Biochemist: The target is a DUF3077 domain-containing protein from Pseudomonas: MIKPSPNPPAPESEENTGTPHRPCPIFTIRPDVDSETLLVHAYETLASANVMATELSSILTGPTCNLTLGIQQMIVLAQLSVNRVLDQLDSPQ

The starting antibody Fv, numbered sequentially along each chain, is: VH: QVQLVQSGAEVKKPGASVKVSCKASGYTFTNYLIHWVRQAPGQGLEWVGWINLNSGHAFYAQKFRGRVTMTRDTSISTAYMELSRLRSDDTAVYYCARGETPYFPSYFAYWGRGTLVTVSS VL: QAVLTQPPSVSGAPGQRVTISCTGSSSNDGDDYLVHWYQQLPGTAPKLLIYGNRLRPSGVPDRFSGSKSGTSASLAITGLQAEDEADYYCQSYNPFTNTWVFGGGTQLTVL

Predicted structure:
Amino acid sequence: MIKPSPNPPAPESEENTGTPHRPCPIFTIRPDVDSETLLVHAYETLASANVMATELSSILTGPTCNLTLGIQQMIVLAQLSVNRVLDQLDSPQ
Amino acid sequence: QVQLVQSGAEVKKPGASVKVSCKASGYTFTNYLIHWVRQAPGQGLEWVGWINLNSGHAFYAQKFRGRVTMTRDTSISTAYMELSRLRSDDTAVYYCARGETPYFPSYFAYWGRGTLVTVSS
Amino acid sequence: QAVLTQPPSVSGAPGQRVTISCTGSSSNDGDDYLVHWYQQLPGTAPKLLIYGNRLRPSGVPDRFSGSKSGTSASLAITGLQAEDEADYYCQSYNPFTNTWVFGGGTQLTVL
Repeated sequence: MIKPSPNPPAPESEENTGTPHRPCPIFTIRPDVDSETLLVHAYETLASANVMATELSSILTGPTCNLTLGIQQMIVLAQLSVNRVLDQLDSPQ
Repeated sequence: QVQLVQSGAEVKKPGASVKVSCKASGYTFTNYLIHWVRQAPGQGLEWVGWINLNSGHAFYAQKFRGRVTMTRDTSISTAYMELSRLRSDDTAVYYCARGETPYFPSYFAYWGRGTLVTVSS
Repeated sequence: QAVLTQPPSVSGAPGQRVTISCTGSSSNDGDDYLVHWYQQLPGTAPKLLIYGNRLRPSGVPDRFSGSKSGTSASLAITGLQAEDEADYYCQSYNPFTNTWVFGGGTQLTVL
């Protein structure tokens, strides 16, 4: 006995209330943040990941530690790139 | 709203140990680092190390490895720095400091008022 | 270890402009990292003044400004006031060594 397949996935749970959906205020405001502020914050987020990799590598051994150090190297390269762009933005031309 | 409240001044003799506390308040529990920074009288600022309040793991400046231990008690949101085998040149104000968010660790937005540790014979 | 070099002291009259330099001295062009600045009034903890080379935290007046070119950074104070008399520190984070480094500090005197 073949049952009919269901229609496309049910509508998402957004239908819940009598309150109109509004855009997330955080995403609406973000286009106003200047590039320098965004890049400094990206650098800091990468610095946080770098610190976490340092902590993790101090307790790991073998191939897992090597993988963590490799991830850390990628993070450092991204930080250097962000810093270079920030230097270019600070250059008076 | 964020406050870092440090323990009171201490006087120690050479060879002793000291344990300074730093209670954090006005924040939600997250993966914060607490940094320790010291300043000898009439001198500049010197970074000692950090502790991750969530994991309890610490990382020390090379100068202090082997003499410093950083711990925390998550139930009271308090970080500790213990410095052993004290010398007279360990006389300093010891600050705890924190970044602006858990994810911005490069600079120190919040500082304790400092704890003076005096080491005298 | 990387070293951040600051002049030991600078001075200026009220209303003038002063600058405080912070220069990385690591060999081989290495110390090109973000620079942060702190003001330390006598008998108090340091206070964040500038972060990320030139960004000002809320509540810091715009007469404080930062700049950076390569390994050389500068803090400028315009419209100098008596209450600006303090010690000023630059600081950086080294992502290769995971260390936080302060400059030696600069004592600003307002004449």

Structural biologist: All the structures and binding effects we discuss are computed, not measured.

Biochemist: What does VH H57→K, in CDR-H2, do?

Structural biologist: Computed binding is essentially unchanged, so histidine stays. Lysine still lies against target E55 but loses the hydrogen bond to it and the contact with target I59. Its positive charge may compensate.

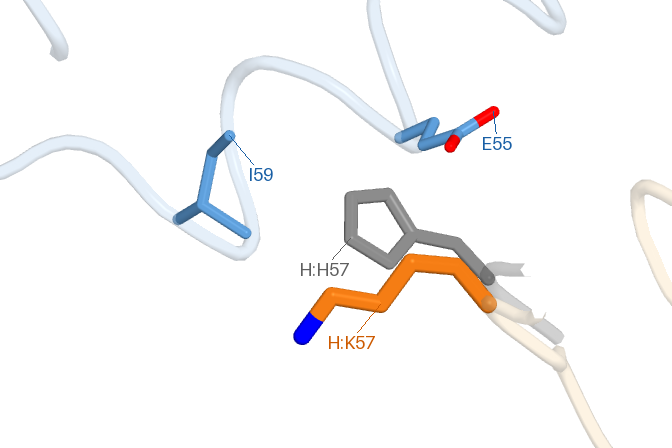
VH H57→K, with the old side chain gray, the new one orange, and target E55 and I59 blue. The close-ups each come from a single predicted structure, whose polar contacts are dashed; a bond that most other predictions lack is treated as absent in the text.

Biochemist: And VH Y103→K with VL L34→K and R54→Y?

Structural biologist: That candidate scores far below the start. Originally, VH Y103 makes a backbone hydrogen bond with target T45, VL L34 touches target Y43, and VL R54 forms salt bridges with target E36 and D90. The new complex cannot be placed reliably, so the cause is unclear.

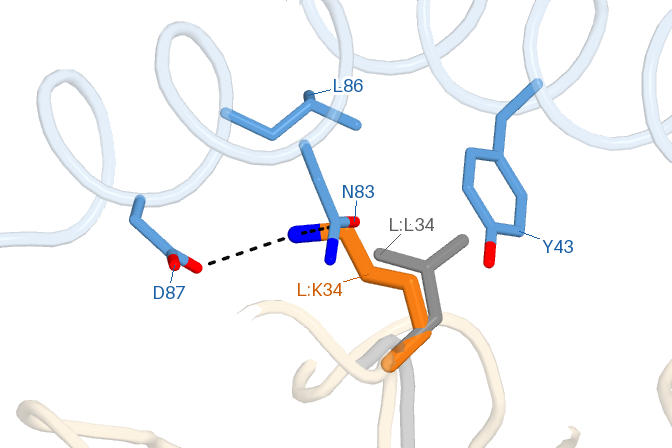
VL L34→K near target Y43, N83, L86 and D87.

Biochemist: What about VH P102→L with VL L34→V and N98→L?

Structural biologist: The predicted effect is negative. In CDR-L3, leucine touches target N50 and T54 but cannot replace asparagine's hydrogen bond to T54, a possible cost. VL V34 still meets target Y43, while VH L102 finds no stable partner.

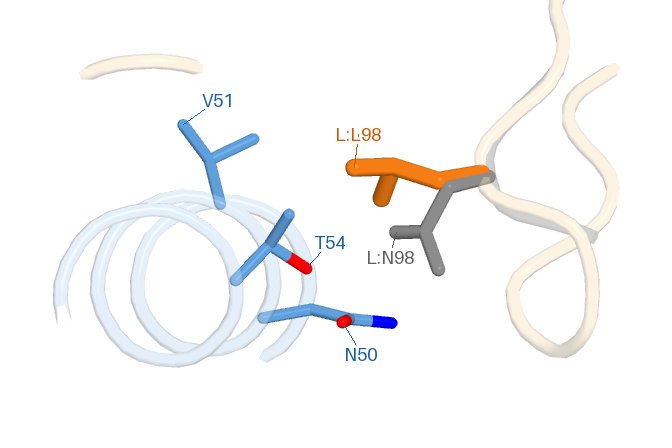
VL N98→L near target N50, V51 and T54, with the old binder superimposed on the new pose.

Biochemist: Suppose we combine VH P105→A with VL N53→Y and L55→M.

Structural biologist: Computed binding goes down sharply. The CDR-H3 proline fits against target E44, A47 and S48, whereas alanine only grazes E44. That loss may outweigh the methionine's added contact with target T37. The tyrosine hardly engages.

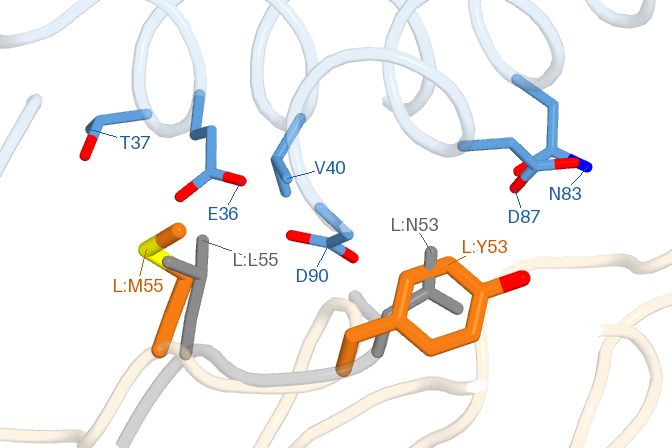
VL L55→M and N53→Y near target E36, T37, V40, N83, D87 and D90.

Biochemist: How does VH F104→A fare with VL D32→G and N98→T?

Structural biologist: It scores about level with the start and is not kept. Alanine trades contact with target H41 for a backbone hydrogen bond to target S48. Glycine retains the backbone bond to target N83 and removes a negative charge near target D87, while threonine loses the bond to target T54. Gains and losses may cancel.

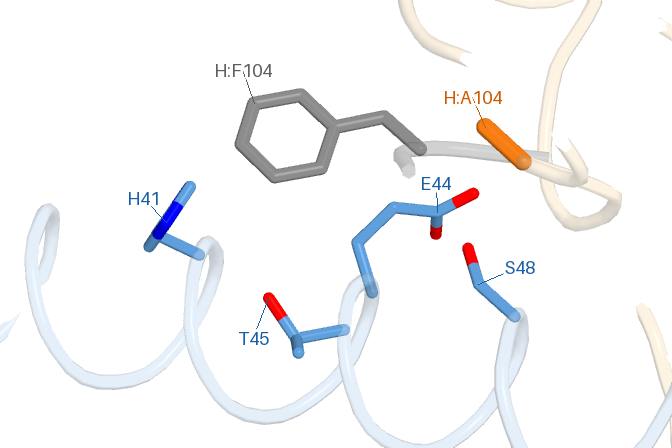
VH F104→A near target H41, E44, T45 and S48.

Biochemist: And VH S106→G with VL Y51→D and F96→I?

Structural biologist: Computed binding goes down. Glycine loses serine's hydrogen bonds to target E44, and the framework aspartate gives up target V40 while bringing like charge near E44. Both plausibly hurt, and the pose shifts. Isoleucine preserves the contacts with target V76 and L80.

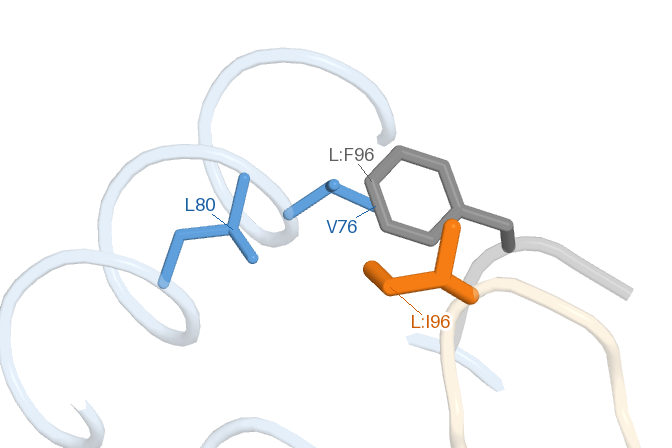
VL F96→I near target V76 and L80.

Biochemist: What of VH F104→Y with VL R54→S and Y93→S?

Structural biologist: This scores below the start. VH Y104 settles against target S48, V51 and M52, but CDR-L2 exchanges arginine's salt bridges for a hydrogen bond to target E36, and VL S93 no longer reaches target A47. The serines may simply be too short.

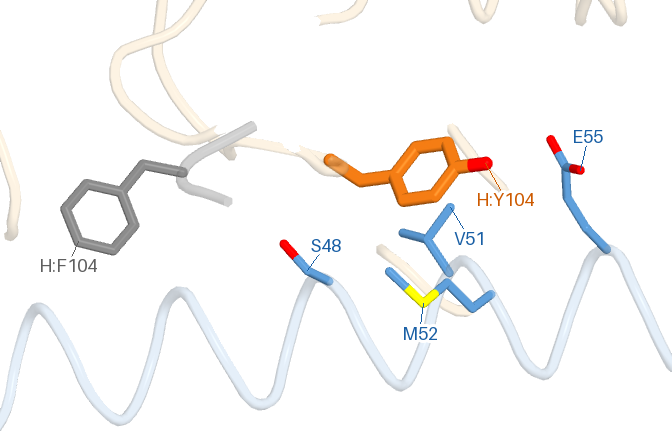
VH F104→Y near target S48, V51, M52 and E55, with the old binder superimposed on the new pose.

Biochemist: How about VH H57→M and Y107→H with VL G52→D?

Structural biologist: The predicted effect is strongly negative. The aspartate presses against target E44, suggesting repulsion, and the pose moves. VH H107 only brushes the E44 that tyrosine rested on, and methionine loses the hydrogen bond to target E55.

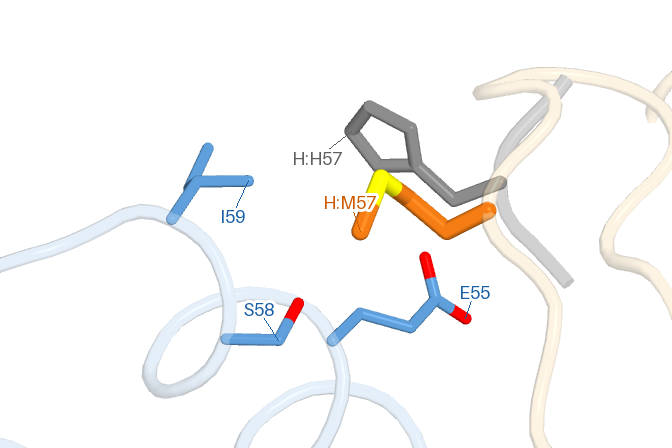
VH H57→M near target E55, S58 and I59.

Biochemist: What does VH S106→T do alone?

Structural biologist: Computed binding goes up, making this the best design so far. In CDR-H3, threonine keeps serine's backbone and side-chain hydrogen bonds to target E44 and adds packing against it, presumably through the extra methyl group.

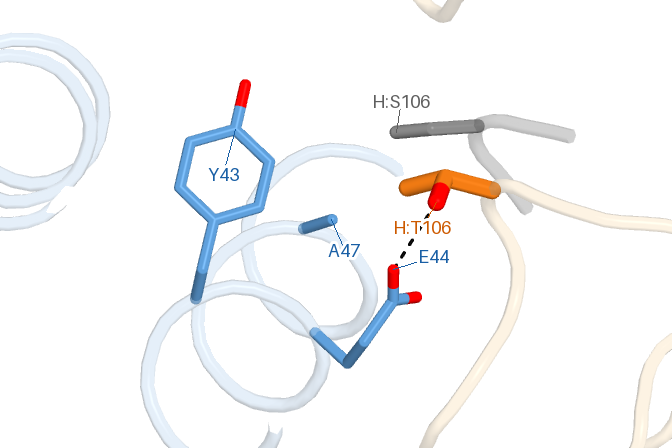
VH S106→T near target Y43, E44 and A47.

Biochemist: On that background, what about VH P105→R with VL F96→R and N98→Q?

Structural biologist: It scores far below the best design so far. VH R105 loses proline's fit against target A47 and S48. VL R96 scarcely reaches target V76 and L80, a hydrophobic patch that probably suits phenylalanine better. Glutamine preserves the hydrogen bonds to target N50 and T54.

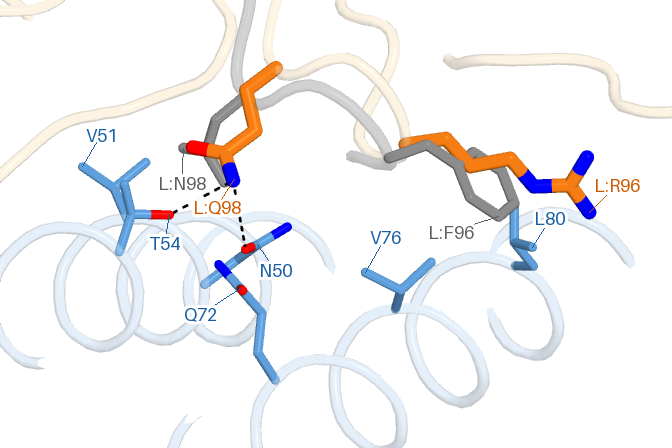
VL N98→Q and F96→R near target N50, V51, T54, Q72, V76 and L80.

Biochemist: And VH Y103→F and F104→A with VL Y33→E?

Structural biologist: The predicted effect is positive, and all three swaps carry forward. In CDR-L1, a tyrosine that skimmed target N83 becomes a glutamate hydrogen-bonded to target Y43, and neighbouring VL L34 gains target L86. VH F103 loses the backbone bond to target T45, while VH A104 still touches target E44. The CDR-L1 contacts may explain the gain, but no swap is isolated.

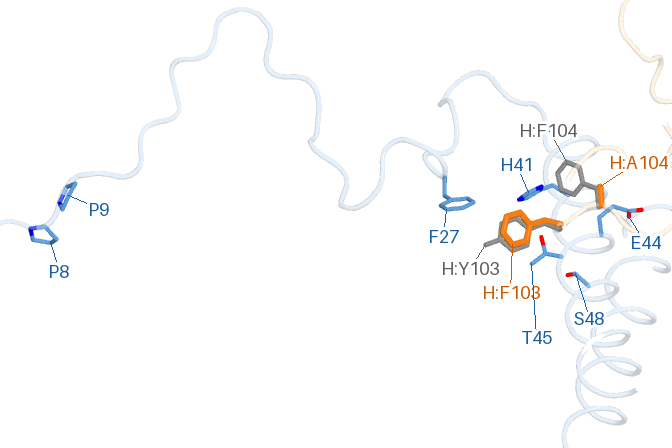
VH Y103→F and F104→A near target residues including H41, E44, T45 and S48.

Biochemist: What happens with VH F103→H plus VL P57→A and Y93→E?

Structural biologist: Computed binding goes down. VL Y93, in CDR-L3, rests on target A47 and hydrogen-bonds to target N50; glutamate abandons both for a bond to target Y43. CDR-H3 also loosens around target E44, although the histidine engages target S48 and M52. VL position 57 makes no lasting contact either way.

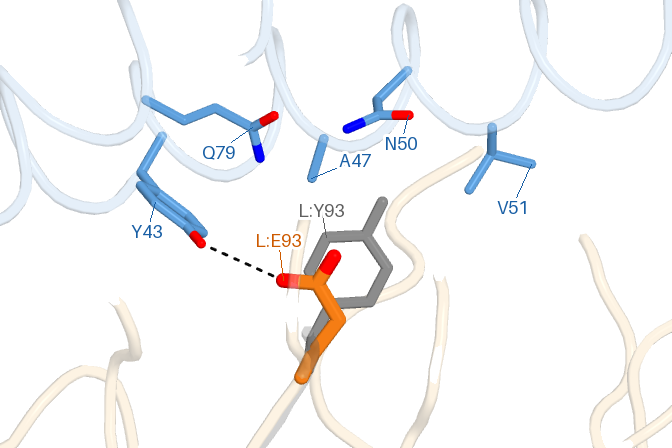
VL Y93→E near target Y43, A47, N50, V51 and Q79.

Biochemist: And VL Y93→D by itself?

Structural biologist: The predicted effect is large and negative. Aspartate loses target A47 and N50 and only grazes target Y43, which also loses its bond to VL E33. A short acid apparently cannot replace tyrosine's ring and reach.

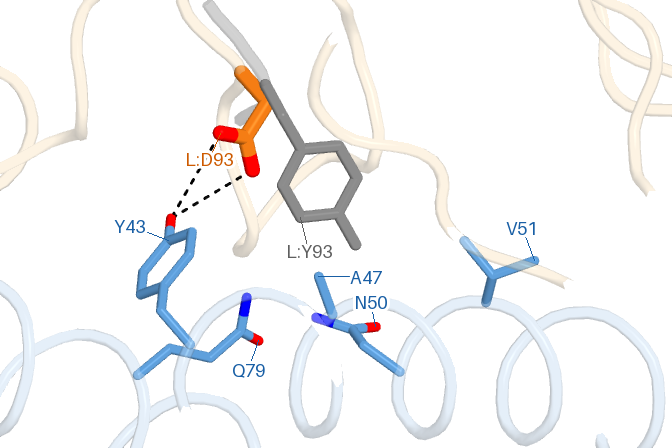
VL Y93→D near target Y43, A47, N50, V51 and Q79.

Biochemist: What about VH L33→V and Y107→R with VL L55→S?

Structural biologist: That candidate scores below the best design so far. Arginine replaces tyrosine's packing on target E44 with a salt bridge, but the smaller VH V33 and VL S55 lose target V51 and V40, respectively. The charge pair seemingly cannot repay the lost packing.

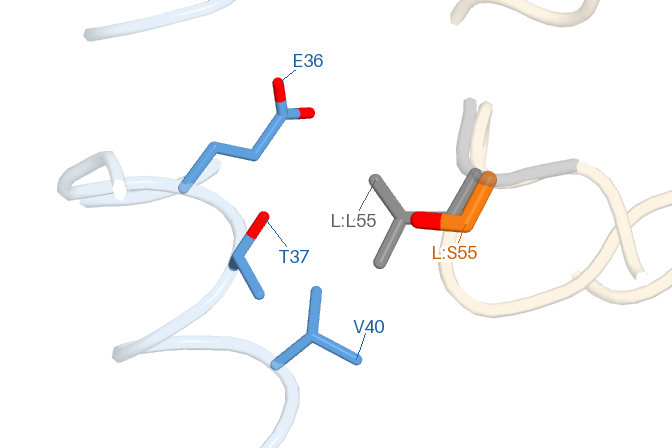
VL L55→S near target E36, T37 and V40.

Biochemist: How do VH S55→T and H57→N fare with VL D32→I?

Structural biologist: Computed binding goes up, and these swaps are kept. Both CDR-H2 residues retain hydrogen bonds to target E55, and threonine adds packing there, although asparagine lets go of target I59. Isoleucine keeps the backbone bond to target N83 without aspartate's charge beside target D87. VL D31 gains a salt bridge with target R84, though it now approaches D87 itself. The contributions cannot be separated.

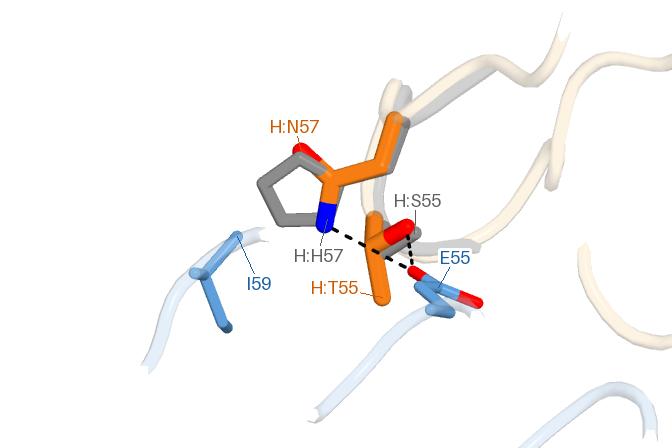
VH H57→N and S55→T near target E55 and I59.

Biochemist: And VH F103→I and A104→I with VL L34→N?

Structural biologist: Computed binding goes down steeply. VL L34 spans target V40, Y43 and L86, while asparagine holds only Y43, probably a poor match for that hydrophobic surface. VH I103 makes a backbone bond to target S48 and VH I104 still touches target E44, but either could share the blame.

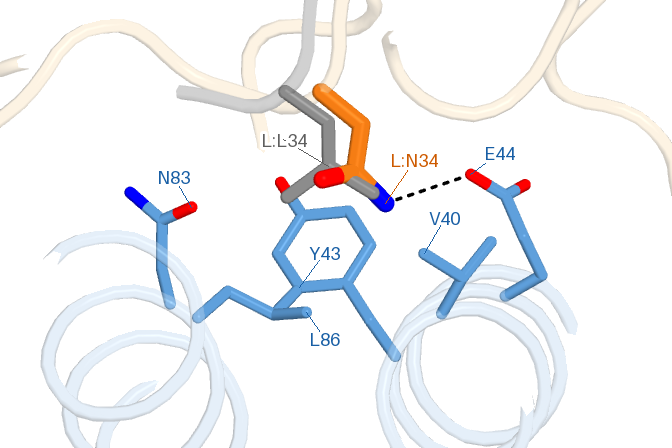
VL L34→N near target V40, Y43, E44, N83 and L86.

Biochemist: What of VH W50→N with VL E33→K and R54→H?

Structural biologist: It scores far below the best design so far. Asparagine loses tryptophan's contacts with target V51 and E55, and lysine leaves target Y43 for target N83. Histidine still reaches target E36 and D90, but without salt bridges. Any of these losses could matter.

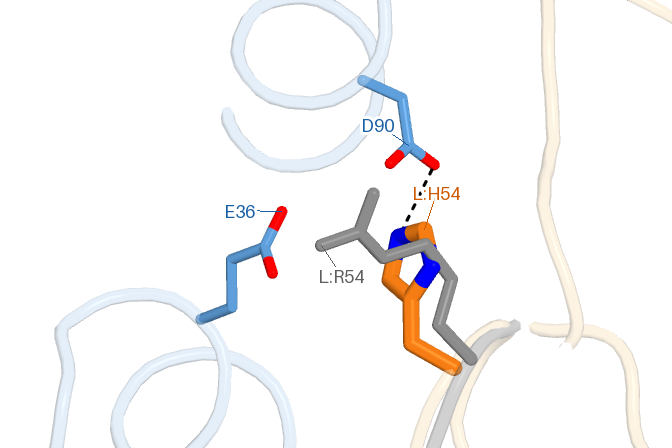
VL R54→H near target E36 and D90.

Biochemist: Which design is best overall?

Structural biologist: The one carrying VH S55→T, H57→N, Y103→F, F104→A and S106→T, with VL D32→I and Y33→E. Its computed binding is far above the start's, and its interface is confidently predicted: VH: QVQLVQSGAEVKKPGASVKVSCKASGYTFTNYLIHWVRQAPGQGLEWVGWINLNTGNAFYAQKFRGRVTMTRDTSISTAYMELSRLRSDDTAVYYCARGETPFAPTYFAYWGRGTLVTVSS VL: QAVLTQPPSVSGAPGQRVTISCTGSSSNDGDIELVHWYQQLPGTAPKLLIYGNRLRPSGVPDRFSGSKSGTSASLAITGLQAEDEADYYCQSYNPFTNTWVFGGGTQLTVL

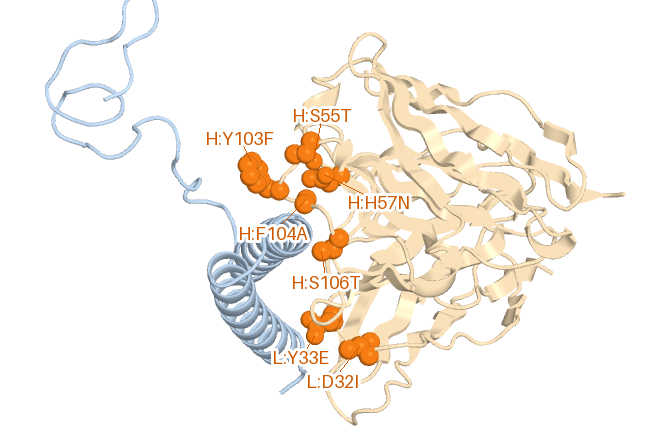
The final complex, with the target pale blue, the binder pale orange and the changed side chains as orange spheres.

Biochemist: So what does this target want from a binder?

Structural biologist: The predictions favor hydrogen bonds combined with close packing along its helices. Threonine at VH 106 supplies both at target E44, as VH N52, T55 and N57 do at target E55. Tyrosine at VL 93 covers target A47 and bonds to target N50. Single swaps support VH 106 and VL 93 most directly.

With less certainty, they favor proline at VH 105 against target A47 and S48, glutamate at VL 33 for target Y43, and arginine at VL 54 between target E36 and D90. They also favor hydrophobic cover: VH W50 on target V51, VL L34 and L55 around target V40, and VL F96 on target V76 and L80. Candidates score lower when they put acids near target E44 or at VL 93, remove the VL 54 salt bridges, or make those hydrophobic positions polar, so those are the changes to avoid.